Q: The target is the molybdate/tungstate import ATP-binding protein WtpC from Methanomicrobiales.

Target sequence: MFKFAASKQLRDFTLDLSIQVADEEIMVLMGGNGAGKTTVLRLTAGLLTPDCGTIETGKKILYHHHSKINCPVQDRNIGYVFQNAAVFPHMTVYDNVAFGLRARGVDSQTLANRTDEWLERLAISDLATVRAGHLSGGQKQRVALARAMATEPDLLMLDEPFTALDQKNQIAVREWICLCVREQKIPCLLVTHNPADAEAVGDRICVIDRGHVLEDSSSFLRS

Starting minibinder: DEDEDEEENEILKQLLRILDEIVETIDDDEFLQIAFDFMPAIRYLLSHPSGDPEFNAFRKEVIYNLPEFIGEFERSDGDDDDDD

Backbone model:
Amino acid sequence: MFKFAASKQLRDFTLDLSIQVADEEIMVLMGGNGAGKTTVLRLTAGLLTPDCGTIETGKKILYHHHSKINCPVQDRNIGYVFQNAAVFPHMTVYDNVAFGLRARGVDSQTLANRTDEWLERLAISDLATVRAGHLSGGQKQRVALARAMATEPDLLMLDEPFTALDQKNQIAVREWICLCVREQKIPCLLVTHNPADAEAVGDRICVIDRGHVLEDSSSFLRS
Amino acid sequence: DEDEDEEENEILKQLLRILDEIVETIDDDEFLQIAFDFMPAIRYLLSHPSGDPEFNAFRKEVIYNLPEFIGEFERSDGDDDDDD
Repeated sequence: MFKFAASKQLRDFTLDLSIQVADEEIMVLMGGNGAGKTTVLRLTAGLLTPDCGTIETGKKILYHHHSKINCPVQDRNIGYVFQNAAVFPHMTVYDNVAFGLRARGVDSQTLANRTDEWLERLAISDLATVRAGHLSGGQKQRVALARAMATEPDLLMLDEPFTALDQKNQIAVREWICLCVREQKIPCLLVTHNPADAEAVGDRICVIDRGHVLEDSSSFLRS
Repeated sequence: DEDEDEEENEILKQLLRILDEIVETIDDDEFLQIAFDFMPAIRYLLSHPSGDPEFNAFRKEVIYNLPEFIGEFERSDGDDDDDD
């Protein structure tokens, strides 16, 4: 269970909203540019600090104003695929996927096993020694997703994961995201401006405008 | 060896300070990804003095690749030698 209930004064408005995402659930955040969607992701990752409120995963309180808890980025255990998620182009596919495990000091055997597992799950094992800059857009997205998942995060966050992909690759990436969420039994928060993407991948849709929830409709997708 | 390691640690400390100062003010997805991925790596490397070859290789990999992802530092540090 992911819970976000926090506020942040931004230049043009105050973000103040509350959302919850169950394990194995994909919540899609929708809204116009500048509505606060990416700000929710940044606050959750620890790249911004809220003014007030609480942010938590099922394993950890990430931020709590009253208790003065502000978990550092390295301790939040979040998988985060940024918009235009760049692979590390000069590193191999293997090194891209292993990067977060190395940054956590994971032992060589565990690192190799988890890296190989995620390369296989996303069908990029044959590319392991290729420099990631030479990949197609769909291959880069699979590498970015494998990199986010290799640390076995407590939450998966994706920012506009479909934007640069053709329809065939969009369908494939949707299936890869659903696989990751189900296999790890974690909540997923996905940002998009495209209603078709939201309908295709989301279990729930939350529409945000100027930092507030305008609409939260899980029945929208079940109908 | 020891002089090179100390110099590399000073580079890492400077990079961490820069990232820490700008992370809440920058609105660039590439820089935010760099901060999200590299701040944990730098903190790990600074907290663990080691002679382990894998640790040393990772430290060099972080130092070498971080300017590449920033782009501007790559153009200043490692402009491809012109073939001319």

All structures and binding outcomes here are computed, and none comes from an assay.

The first candidate is F58M. Binder Phe58 rests against target Phe99, Arg102 and Ala103. Does the substitution weaken the predicted interaction?

A: Yes, greatly. No reliable bound arrangement emerges. Methionine is hydrophobic too, but its flexible chain probably cannot replace a broad, rigid ring on this patch.

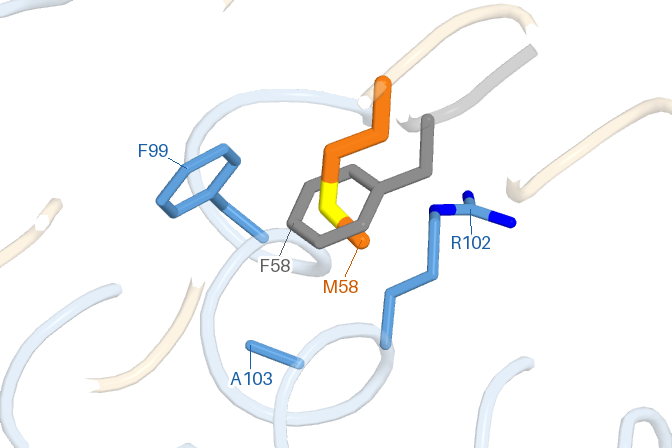
F58M beside target Phe99, Arg102 and Ala103, with the old side chain gray, the new one orange and target residues blue. In every panel, a dashed line is a polar contact in that particular model; the description keeps to bonds found in a majority of the models.

Q: Binder Gln33 touches target Phe82 and hydrogen-bonds to the Ala86 backbone, Pro40 meets target Gln74, and Phe69 meets target Phe88 and Pro89. Is Q33Y/P40M/F69Y predicted to bind worse than the reference, the best design so far?

A: Yes, far worse. Tyr33 reaches target Ala45, Leu47, Val73 and Tyr80, and Met40 adds Ala103 and Arg104. However, Tyr69 has no stable partner, and binder Leu32 loses target Arg42 and Phe82. Tyr33 may crowd its neighbours, though its effect is not isolated.

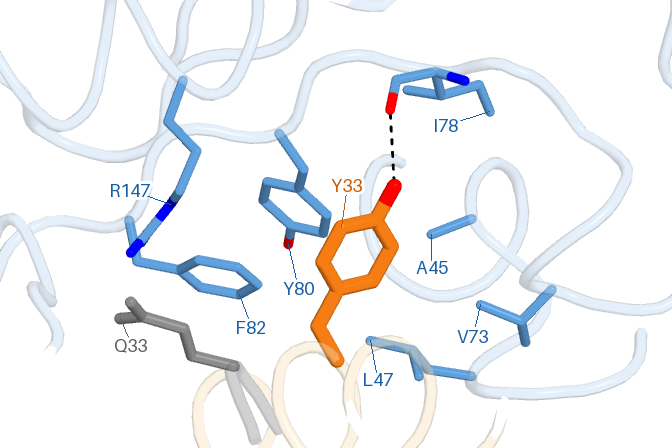
Q33Y among target Ala45, Leu47, Val73, Ile78, Tyr80 and Phe82.

Q: Q33L/P40Y/N65I changes Gln33 and Pro40 along with binder Asn65, which touches target Met91. Might it be expected to bind more poorly?

A: Yes, much poorer binding is expected, and its placement is uncertain. Leucine cannot make glutamine's side-chain hydrogen bond, but any of the three substitutions could be responsible.

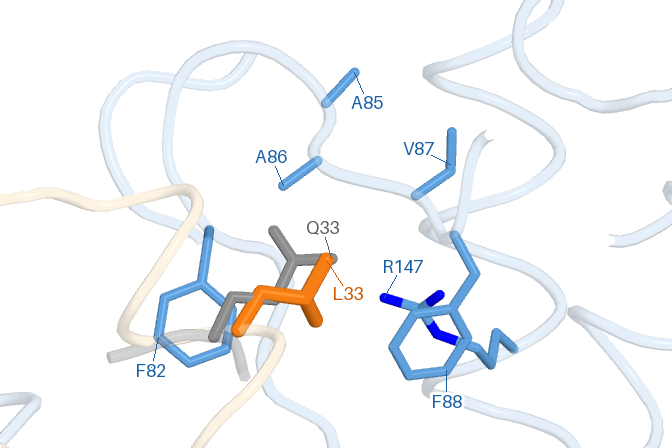
Q33L near target Phe82, Ala86, Val87, Phe88 and Arg147.

Q: Binder Tyr44, in the second helix, lies against target Ala103, Arg104 and Gly105. What is the expected outcome of Y44W?

A: Probably diminished binding. Tryptophan touches the same three residues, so the contacts do not explain the decline. The larger ring may fit this helix end less well.

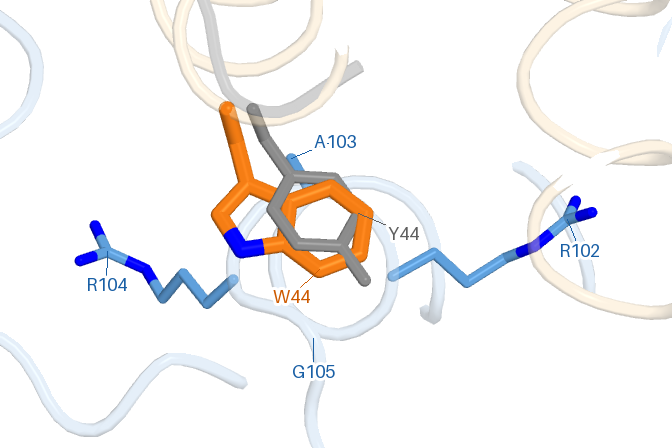
Y44W beside target Arg102, Ala103, Arg104 and Gly105.

Q: F58E/E61A/N65Q alters the binder's third helix. Besides Phe58 and Asn65, it replaces Glu61, which touches target Met91 and forms a salt bridge with Arg102, though near the like-charged Asp95. Does it weaken the modelled interaction?

A: Yes, severely. The binder shifts, and none of the new residues keeps a consistent contact. Losing both the ring and the salt bridge plausibly unmoors this helix.

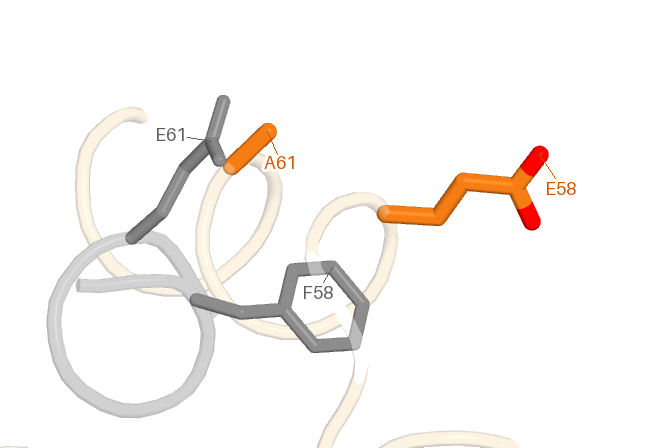
F58E and E61A, with the old binder laid onto the new pose and no target residue close enough to draw.

Q: Q33Y/F58M/E68T combines two earlier substitutions with one at binder Glu68, which hydrogen-bonds to target His90. Is its predicted binding worse than the reference's?

A: Yes, far worse, with no dependable pose. F58M alone does the same, so this says little about Thr68.

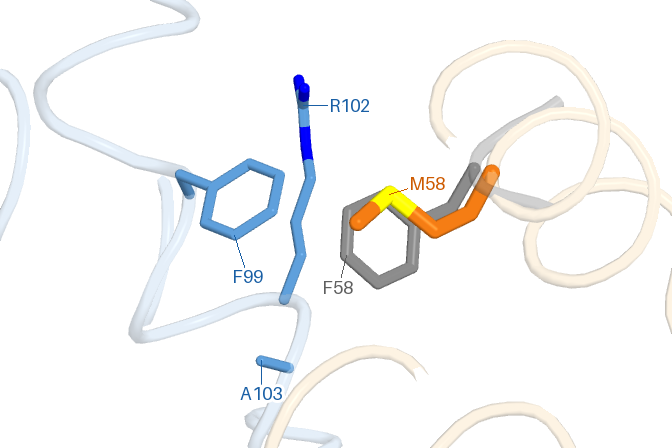
F58M laid onto the reference pose, near target Phe99, Arg102 and Ala103.

Q: Might F58L, which puts leucine where the binder's ring meets target Phe99, Arg102 and Ala103, be expected to bind more poorly?

A: Yes, much more poorly, and the complex cannot be modelled with confidence. With both leucine and methionine falling short, this patch seems to need phenylalanine's size and flat shape as well as its hydrophobicity.

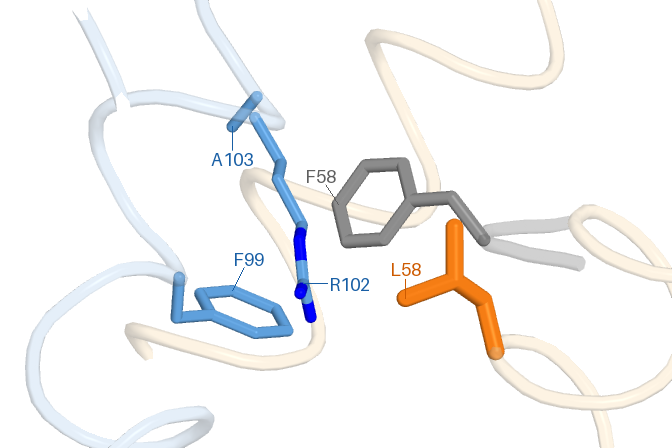
F58L laid onto the reference pose, beside target Phe99, Arg102 and Ala103.

Q: Binder Asp29, at the start of the second helix, sits near target Asp159. What outcome is expected for D29P?

A: Probably improved binding, and this becomes the reference. Pro29 touches target Gln83, and binder Gln33 gains hydrogen bonds to the backbone of target Tyr80 and Phe82, although Leu32 loses target Arg42. Removing charge repulsion likely helps, and proline often suits a helix's first turn.

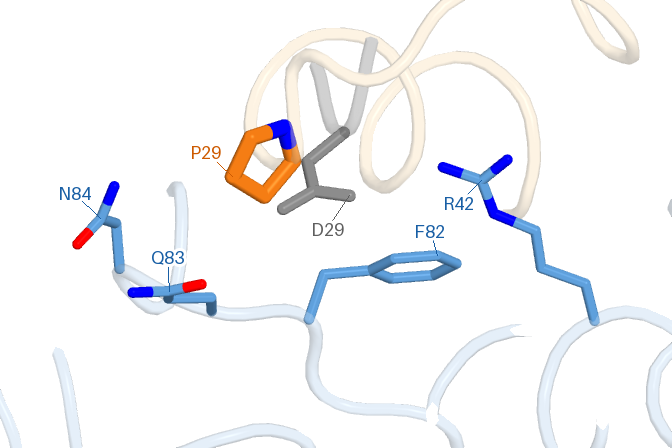
D29P near target Arg42, Phe82, Gln83 and Asn84.

Q: Binder Asp27 forms a salt bridge with target Arg42, Glu30 touches target Ala86, and Ala41 meets target Phe99 and Ala103. Does D27E/E30F/A41Y weaken the predicted interaction?

A: Yes, greatly, leaving no trustworthy pose. Tyrosine may be too bulky for alanine's space, but the other two substitutions could contribute.

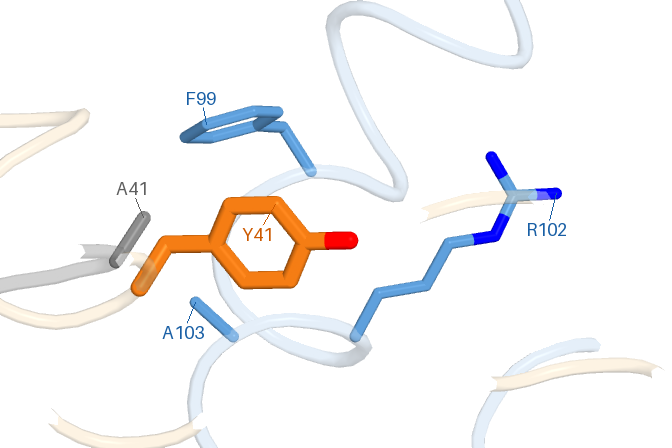
A41Y beside target Phe99, Arg102 and Ala103.

Q: P29D/Q33A/F36W replaces the proline by target Gln83, the glutamine bonded to the target backbone, and binder Phe36, which nestles among target Ala45, Leu47, Val73, Tyr80 and Phe82. Is it predicted to be worse than the reference?

A: Yes, worse. Asp29 pairs with target Arg42 but again approaches Asp159. Ala33 keeps only Phe82, and Trp36 trades Leu47 for Ile78. The restored repulsion and lost hydrogen bonds could account for this, so tryptophan's own effect is unclear.

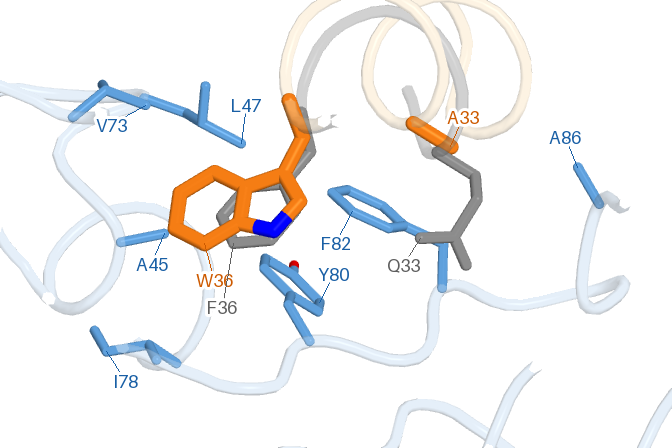
F36W and Q33A among target Leu47, Val73, Ile78, Tyr80, Phe82 and Ala86.

Q: P29W/Y44I/F58I replaces that proline and the two binder rings around target Ala103. Might poorer binding be expected?

A: Yes, far poorer, with no convincing bound position. Losing Phe58 may suffice, as in the single substitutions, so the other two cannot be judged.

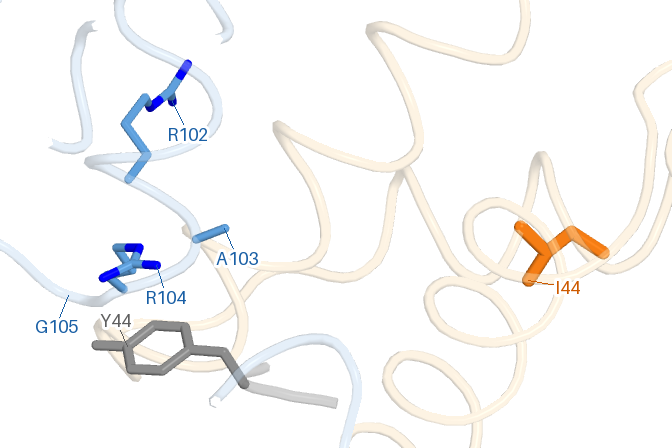
Y44I laid onto the reference pose, near target Arg102, Ala103, Arg104 and Gly105.

Q: Binder Asp37 touches target Phe88 and Phe99 and forms a salt bridge with Arg147. Binder Arg43 meets target Gln74, and Phe69 meets target Phe88 and Pro89. What is expected of D37Y/R43H/F69Y?

A: Probably improved binding, and all three carry into the new reference. Tyr37 keeps both phenylalanines while lying against Arg147 and hydrogen-bonding to it. His43 retains Gln74, and Tyr69 only grazes the target. Binder Leu32 regains target Arg42, though Asp27 loses its salt bridge there. A ring may suit the aromatic surroundings of position 37 better than a charge, but no substitution can be credited separately.

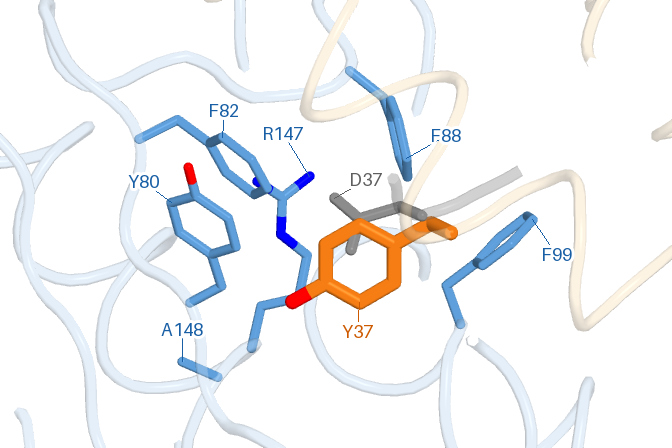
D37Y among target Tyr80, Phe82, Phe88, Phe99 and Arg147.

Q: F38N/E54N/F58R replaces binder Phe38, which contacts target Phe88 and Phe99, Glu54, which skims target Ser108, and Phe58. Does it weaken the computed interaction?

A: Yes, drastically, and no pose is credible. Two rings around target Phe99 become polar, and Arg58 could also repel target Arg102.

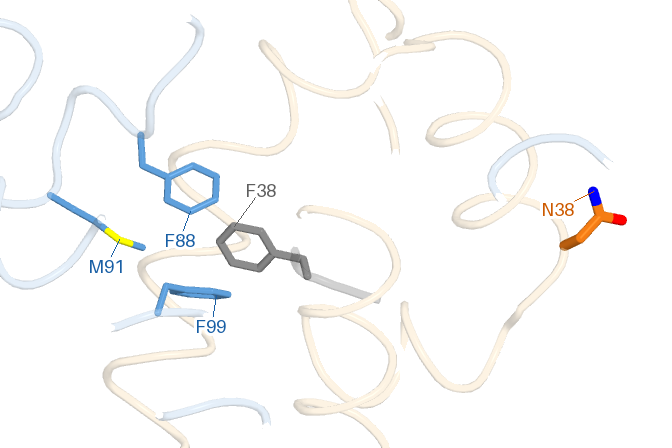
F38N laid onto the reference pose, beside target Phe88, Met91 and Phe99.

Q: Binder Thr25 and Asn65 just brush target Arg42 and Met91, respectively, while Tyr37 engages target Phe88, Phe99 and Arg147. Is T25D/Y37Q/N65Y predicted to be worse than the reference?

A: No, they're comparable, and the reference stays. Asp25 makes no lasting contact, Gln37 keeps all three neighbours without the hydrogen bond, and Tyr65 settles against Met91. Either position 37 needs no ring, or the other substitutions offset its loss.

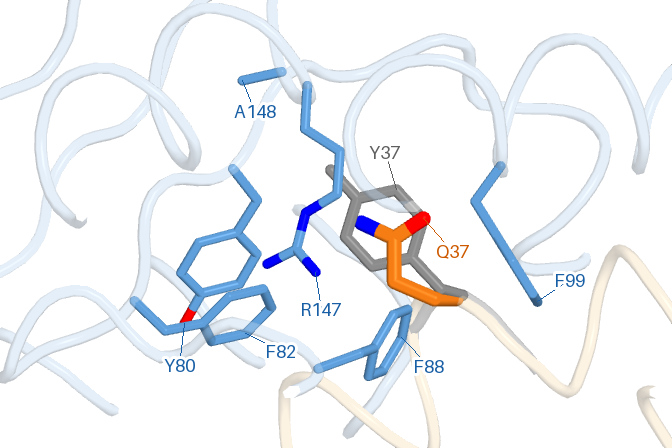
Y37Q among target Tyr80, Phe82, Phe88, Phe99 and Arg147.

Q: Binder Gln33 now hydrogen-bonds to target Arg147 and the Val87 backbone, Ala41 touches target Phe99, and Tyr44 covers target Ala103 through Gly105. Might Q33I/A41I/Y44D be expected to bind more poorly?

A: Yes, much poorer binding is expected. The binder shifts, Ile33 keeps only Phe82 and Ala86, and Asp44 has no persistent contact. Ile41 adds Ala103, which apparently cannot make up for the lost hydrogen bonds and ring.

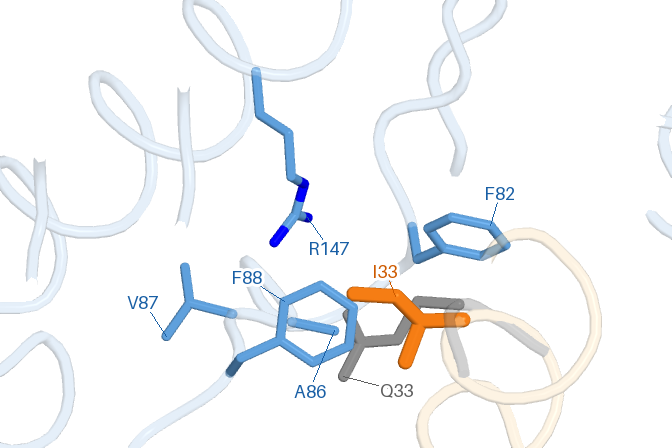
Q33I near target Phe82, Ala86, Val87, Phe88 and Arg147.

Q: Which design is best overall?

A: The one carrying D29P/D37Y/R43H/F69Y. It is predicted to bind far better than the starting design, with a confidently modelled interface.

Final sequence: DEDEDEEENEILKQLLRILDEIVETIDDPEFLQIAFYFMPAIHYLLSHPSGDPEFNAFRKEVIYNLPEYIGEFERSDGDDDDDD

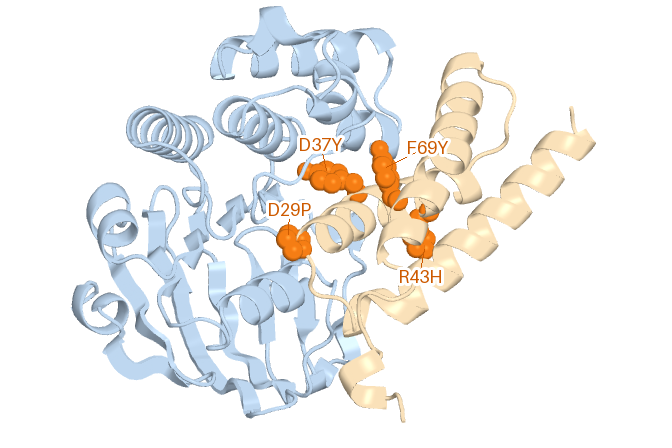
The final complex, with the target pale blue, the binder pale orange and side chains that differ from the start as orange spheres.

Q: What does this target want from a binder?

A: The predictions favor hydrophobic packing on two patches. Binder Leu32 and Phe36 cover the one around target Leu47 and Phe82. Binder Tyr37, Phe38, Ala41 and Phe58 surround target Phe99, with Tyr44 alongside on Ala103 through Gly105. The evidence is clearest for phenylalanine at 58, tyrosine over tryptophan at 44, and proline over aspartate at 29.

Combined substitutions tentatively favor a hydrogen-bonding glutamine at 33, a small residue at 41, and an uncharged tyrosine or glutamine at 37. Binder Glu24 hydrogen-bonds to target Thr49 and Glu61 pairs with target Arg102, though neither is tested alone.

The predictions argue against an acidic residue near target Asp159, non-aromatic replacements for Phe58, and assuming that a bulkier side chain will fit better.